Scientist: The target is a bacterial DUF3127 domain-containing protein: MSLSIKGTLKTVLDTESGTSKAGNEWKKQSFILDTGSQYNPEICFQLFGDEKIQLLKEYNEGDQIEVSFNLSSREYNGRYFHNVDAWRIEKLNESKTNINESEIPQFNSSNNEEDDLPF

The starting minibinder is: RYPIAELAAYPNWTEEEFLEAAEDAVEMAREYGFPEYAEIFRDLRRQGDQEEFNWFIRGFSNEVAAAQ

The predicted pose of the binder on its target:
């Protein structure tokens, strides 16, 4: 089972790119998803490489999307650090006839429990 | 010195490149106000642990991006 979360694409941060000394092209981009949760609703995802960054190019700020990601943690000196790596982005509510502004799943996540149990 | 995004995106270092990259990461972590990351990068540079460095530098780069 993969990890995914629905929300609104809030902020597309600048793409950074260049060429390494060895001549390899590199790219990085982050973006902010607003999950609609009552507390701490924003998640900052990262995309590395052209293929992953292309996932975001079809969307605009304000679009409702579902993000699939990998979440990993490593401990150092008794503290945990985390990576939140997006690997798929899909648009929600494609051409539907039952449009209610309150039908969005984020209305059902009105507290912090959604973050308590990623798996 | 290496840009943060290049450090985070570039997974394969020669030994010489790694030592330079990790030193730059220490300096940038201090400048951006992330002393825990600076300590990590210093230790990983000394240990020569490139895989661990590659993992932590990606997280650091996202912290910097999110702090803007």
């Amino acid at each position: 089972m993969s990890l995914s979360i629905k929300g609104t694409l809030k902020t597309v941060l600048d793409t950074e790119s260049g060429t390494s000394k060895a001549g390899n092209e590199w790219k990085k981009q982050s973006f902010i998803l607003d999950t609609g949760s009552q507390y701490n609703p924003e998640i900052c995802f990262q995309l590395f490489g052209d293929e992953k960054i292309q996932l975001l190019k079809e969307y605009n700020e304000g679009d409702q999307i579902e993000v699939s990601f990998n979440l990993s943690s490593r401990e150092y000196n008794g503290r945990y650090f985390h990576n939140v790596d997006a690997w798929r982005i899909e648009k929600l509510n494609e051409s539907k006839t039952n449009i209610n502004e309150s039908e969005i799943p984020q209305f059902n996540s009105s507290n912090n429990e959604e973050d308590d149990l990623p798996f | 010195r290496y840009p943060i995004a290049e450090l985070a995106a570039y997974p394969n270092w020669t030994e010489e490149e790694f030592l330079e990259a990790a030193e730059d990461a220490v300096e940038m972590a201090r400048e951006y106000g992330f002393p825990e990351y600076a300590e990590i990068f210093r230790d990983l540079r000394r240990q020569g642990d490139q895989e661990e460095f590659n993992w932590f530098i990606r997280g650091f780069s996202n912290e910097v991006a999110a702090a803007q």

Colleague: Every structure and effect on binding here comes from computation, not experiment.

Scientist: Does I40P make this binder stickier to the target?

Colleague: Yes, it's predicted to be stickier. In binder helix 3, I40 rests against the target's Y76 and F81, while proline keeps only Y76. Losing a contact doesn't explain the gain, though proline's rigid ring may favor a useful backbone shape. This becomes the working design.

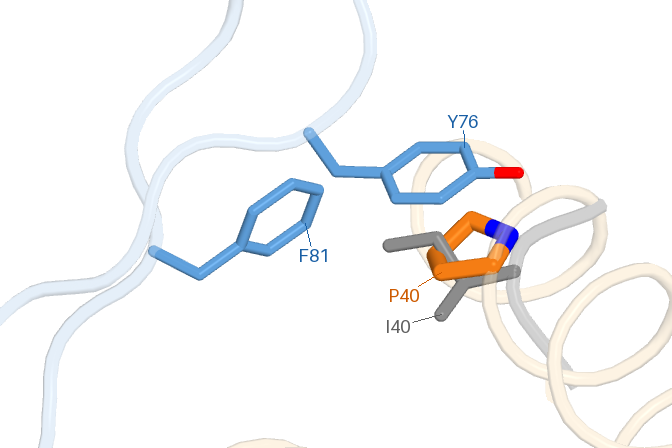
I40P beside target Y76 and F81, with the old side chain gray, the new one orange and target residues blue. Dashes in these pictures mark polar contacts in a single prediction; the text goes by what most predictions agree on, which may be fewer bonds.

Scientist: Can you tell me whether S61A with A65L damages the interface?

Colleague: Yes, predicted binding suffers badly. Both sit in helix 4. Binder position 61 gives up its contact with target K28, while leucine presses against target K28 and Q46. Binder N62 loses its hydrogen bonds to target S30 and the C44 backbone. The bulkier leucine may displace the helix, but neither substitution is isolated.

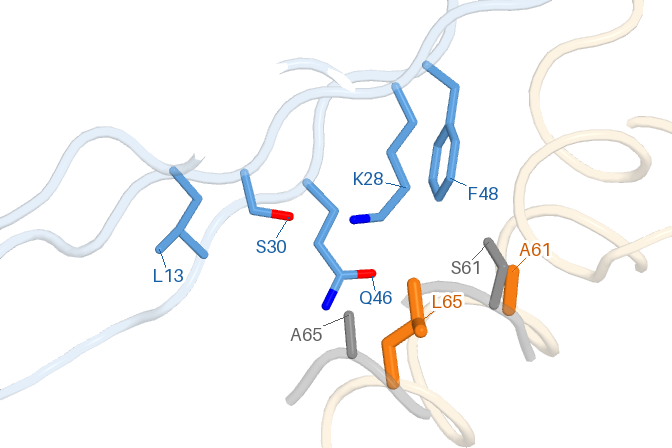
S61A and A65L near target L13, K28, S30, Q46 and F48.

Scientist: Assume A5N, Y10N and N62Y are introduced. Is binding predicted to drop?

Colleague: Yes, it's predicted to drop steeply. Binder N5 gains hydrogen bonds to target E16 and K28, but loop residue N10 only grazes target S20 and N24, where tyrosine made firm contact. Binder Y62 trades the bonds to target S30 and C44 for others to the Q46 and V84 backbone. New hydrogen bonds apparently needn't repay those lost, though the blame can't be divided.

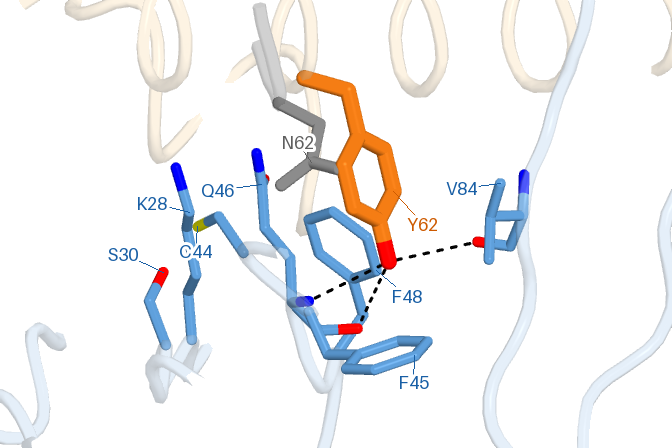
N62Y among target S30, C44, F45, Q46 and V84.

Scientist: Does binding survive R58M intact?

Colleague: No, modelled binding weakens greatly. In helix 4, R58 lies against target F48 and forms a salt bridge with target D85. Methionine preserves the F48 contact but has no charge, so losing the ion pair is a plausible cause.

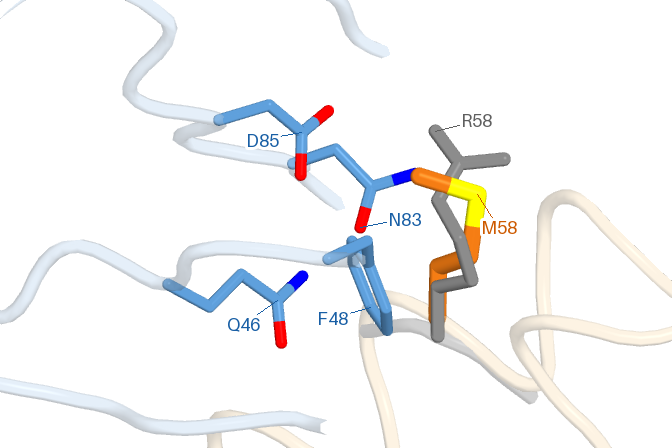
R58M with target Q46, F48, N83 and D85.

Scientist: Does W55L make this a better binder?

Colleague: No, a far worse one in the prediction. From helix 4, W55 spans target S72 to R74 and F81 to N83, and hydrogen-bonds to S72. Leucine retains just the R74 contact and a backbone bond to N83. It seems too small to cover these strands, and its side chain can't donate a hydrogen bond.

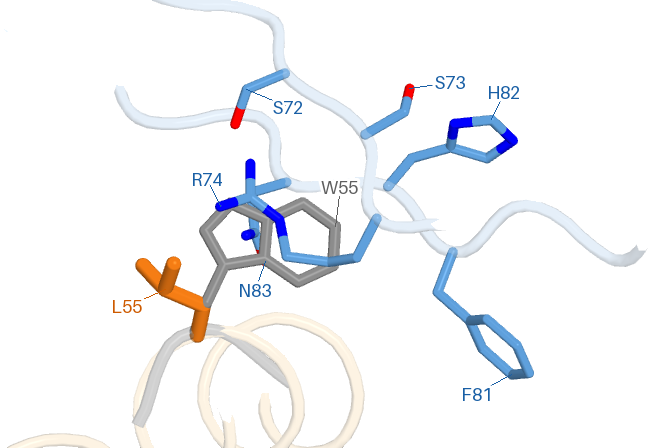
W55L against target S72, S73, R74, F81, H82 and N83.

Scientist: Is the effect of Y10K plus N62A on affinity positive, negative or null?

Colleague: Strongly negative, as computed. Binder Y10 touches target S20 and bonds to N24, whereas lysine finds no lasting partner. Binder A62 still meets target Q46 but cannot make asparagine's bonds to S30 and C44. Either loss could matter.

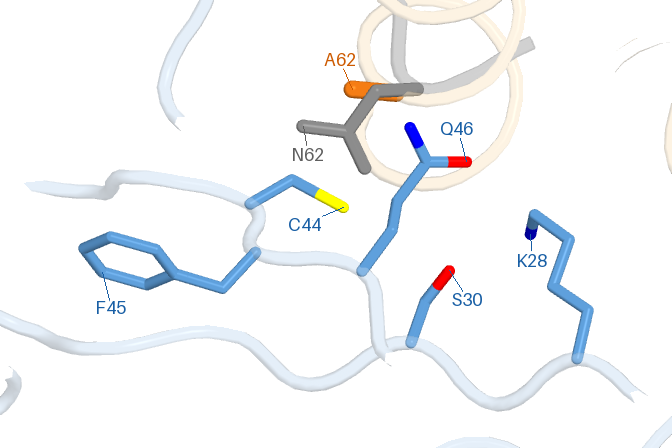
N62A near target K28, S30, C44, F45 and Q46.

Scientist: Does S61D make the binder stickier?

Colleague: No, it's predicted to be less sticky. Serine simply leans on target K28, while aspartate forms a salt bridge with it and hydrogen-bonds to target Q46. Those contacts don't explain the decline. Perhaps fitting a larger polar group here, and stripping away its water, costs more than the bonds return.

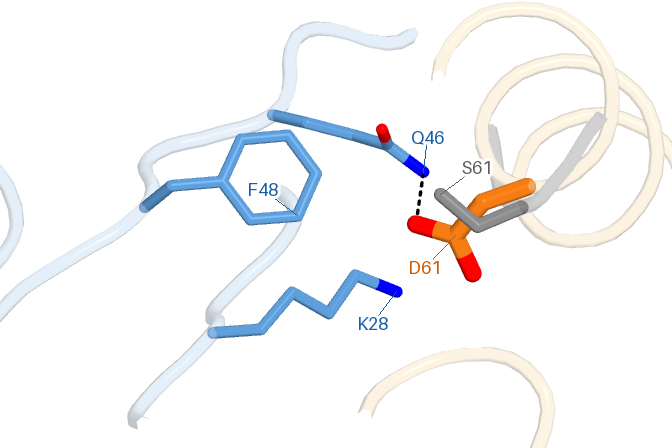
S61D beside target K28, Q46 and F48.

Scientist: Would Y37D damage the interface?

Colleague: Yes, binding is expected to suffer. Either residue at this helix 3 position touches target F81, but with aspartate, binder E36 loses its own F81 contact. An aromatic ring probably suits that nonpolar surface better than a short, charged group.

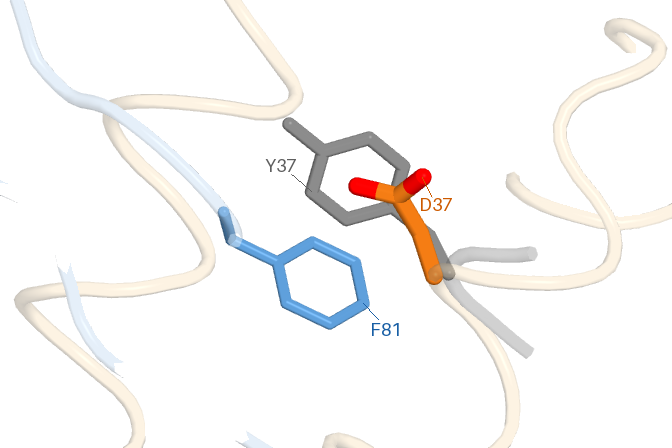
Y37D next to target F81.

Scientist: Suppose P3S, P40I and S61A go in together. Does predicted binding drop?

Colleague: No, it's predicted to stay about level. Binder S3 brushes target W26, I40 regains target F81, and A61 only skims target K28 and Q46. Opposing effects may cancel, but alanine at 61 seems tolerable in this company. The working design still carries only I40P.

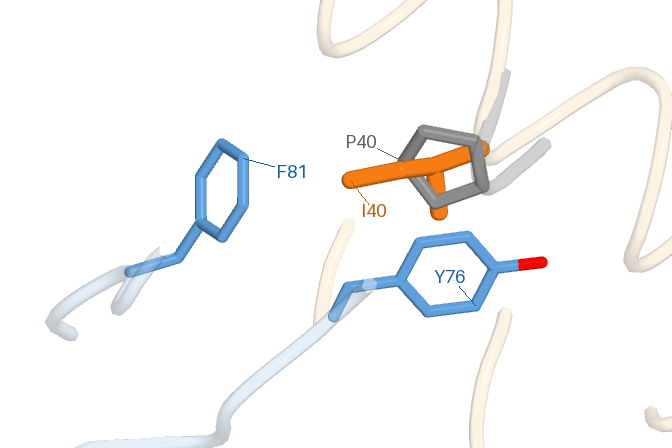
P40I with target Y76 and F81.

Scientist: Does binding come through Q68V intact?

Colleague: No, it weakens in the prediction. Neither residue at the binder's C-terminus holds a steady target contact. Binder S61 loses touch with target K28, but the contacts offer no clear cause.

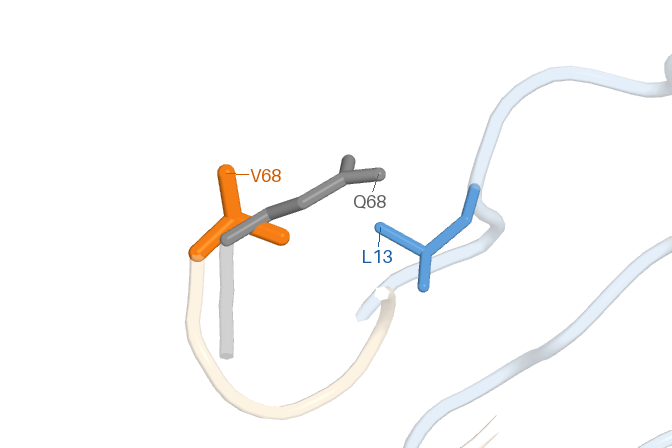
Q68V with target L13.

Scientist: Is it a better binder with E6M?

Colleague: No, it's predicted to be much the same. In helix 1, methionine keeps glutamate's contact with target W26 and adds S20. Elsewhere, binder S61 gains hydrogen bonds while N62 loses its bond to target S30. The charge at position 6 looks dispensable, but the substitution isn't kept.

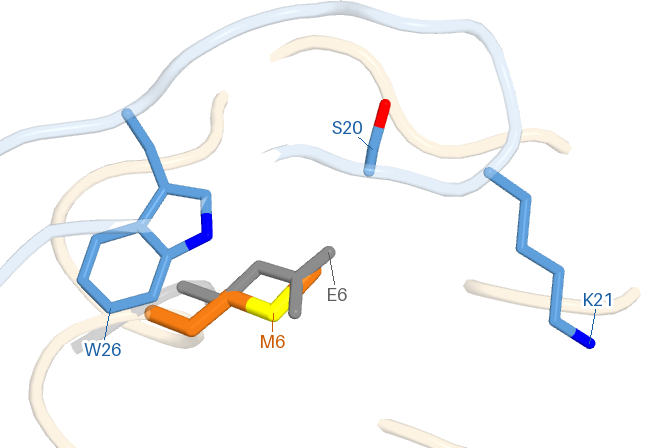
E6M near target S20, K21 and W26.

Scientist: Are P11N and W13F together positive, negative or null for affinity?

Colleague: Positive, by prediction. These binder loop positions make no stable target contact before or after, but binder E17 now reaches target K21. The loop may settle differently, with neither substitution separately creditable. Both join I40P in the working design.

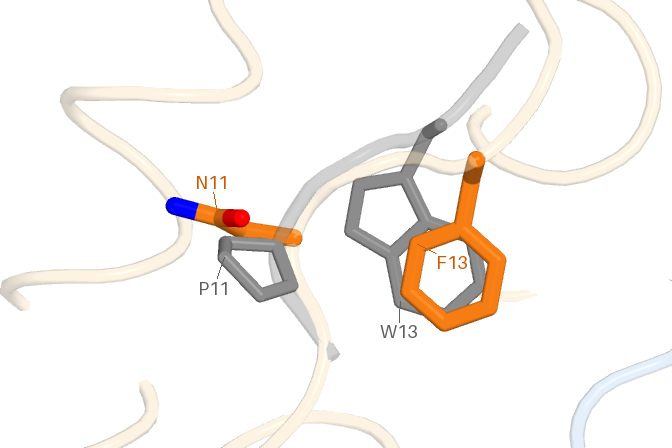
P11N and W13F in the binder, with no target residue close enough to draw.

Scientist: Does S61Q make that design stickier?

Colleague: No, far less sticky, as modelled. Serine here hydrogen-bonds to target K28 and Q46, while glutamine merely rests on K28. Helix 1 also loosens, with binder A5 losing target E16 and A9 losing target W26 and F48. Taken with S61D, this suggests that position 61 favors a small side chain.

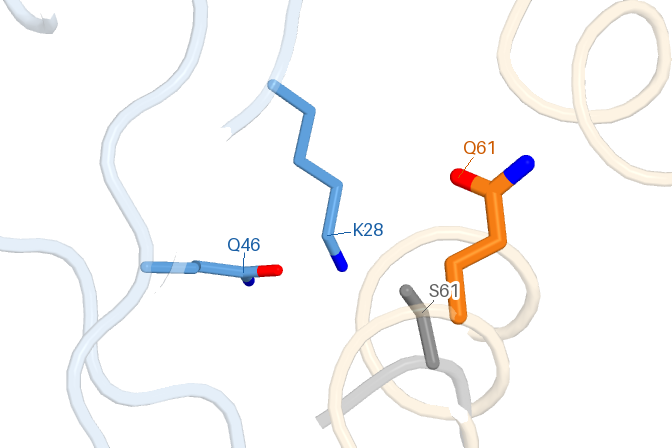
S61Q beside target K28 and Q46.

Scientist: Can you say whether P3V, D43L and A65L together harm the interface?

Colleague: Yes, computed binding suffers severely. In helix 3, L43 still touches target Y76 but loses aspartate's hydrogen bond to it. Binder V3 has no steady partner, and L65 makes only glancing contacts. As in the earlier design containing A65L, binder N62 loses its bond to target C44, which casts suspicion on that leucine without isolating it.

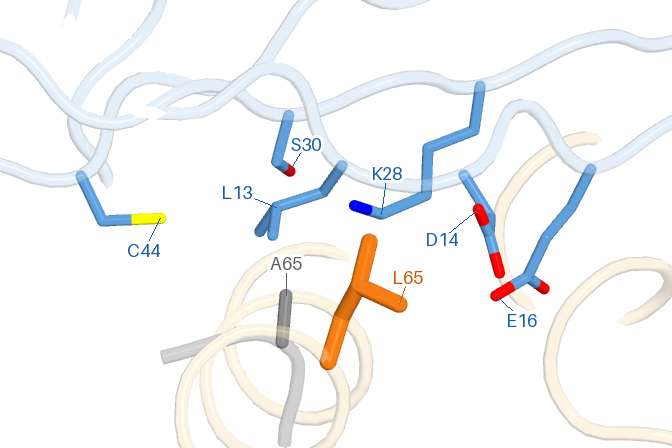
A65L among target L13, D14, E16, K28, S30 and C44.

Scientist: Assume P3S, M28L and P35E are introduced. Is binding predicted to fall?

Colleague: No, it's predicted to rise. Binder S3 grazes target W26 as proline does, and positions 28 and 35, in helices 2 and 3, have no steady target contact either way. Binder Y10 gains contact with W26, while E17 leaves target K21. The benefit may be indirect, through the binder's own packing. All three enter the working design.

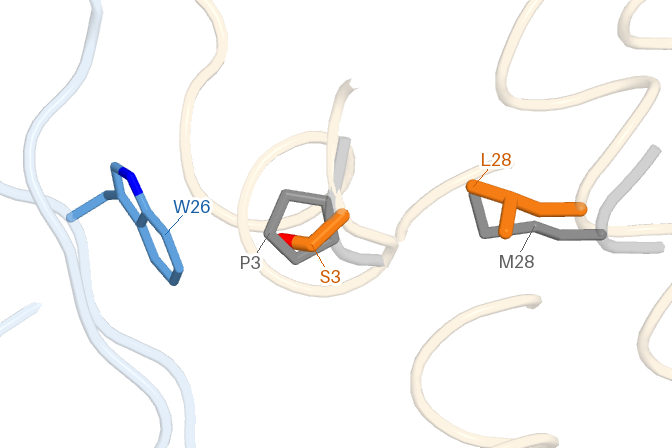
P3S and M28L, shown with target W26.

Scientist: Does binding survive N62F intact?

Colleague: No, predicted binding weakens sharply. Phenylalanine lies against target C44 but forfeits the hydrogen bonds to S30 and the C44 backbone, along with the Q46 contact. This lone substitution supports what the designs containing tyrosine and alanine suggest: the site favors asparagine's compact amide.

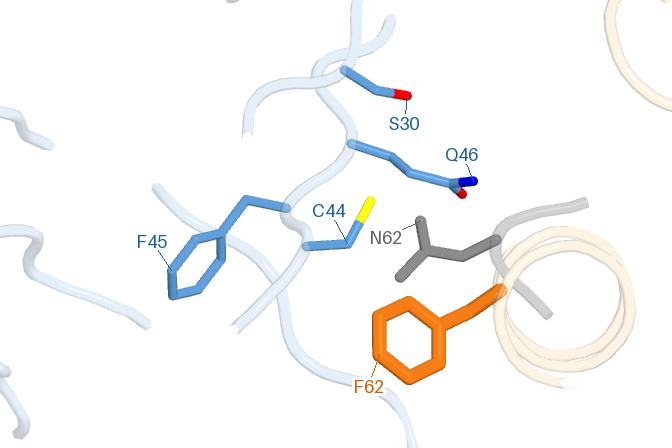
N62F with target S30, C44, F45 and Q46.

Scientist: Which design is best overall?

Colleague: The one carrying P3S, P11N, W13F, M28L, P35E and I40P. It's predicted to bind far better than the start, with a confidently modelled interface: RYSIAELAAYNNFTEEEFLEAAEDAVELAREYGFEEYAEPFRDLRRQGDQEEFNWFIRGFSNEVAAAQ

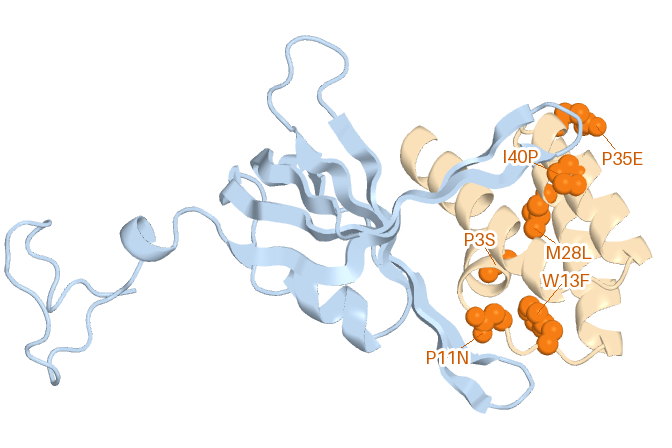
The final complex, with the target pale blue, the binder pale orange and side chains that differ from the start as orange spheres.

Scientist: So what does this target want from a binder?

Colleague: The predictions favor a helix 4 anchored by W55, whose broad ring covers the target strands around S72 and N83, and by N62, whose amide bonds to target S30 and C44. They prefer a small residue at binder position 61 and arginine over methionine at 58, although its salt bridge to target D85 is absent from the final model.

In helix 3, they favor Y37 against target F81 and P40 against target Y76. Binder Y10, D43 and A65 look worth keeping, though that evidence comes from combined substitutions.

They disfavor shrinking binder W55, replacing N62, enlarging S61 or putting aspartate at 37. The predicted gains come from designs that leave those residues alone and mostly alter positions with little or no target contact.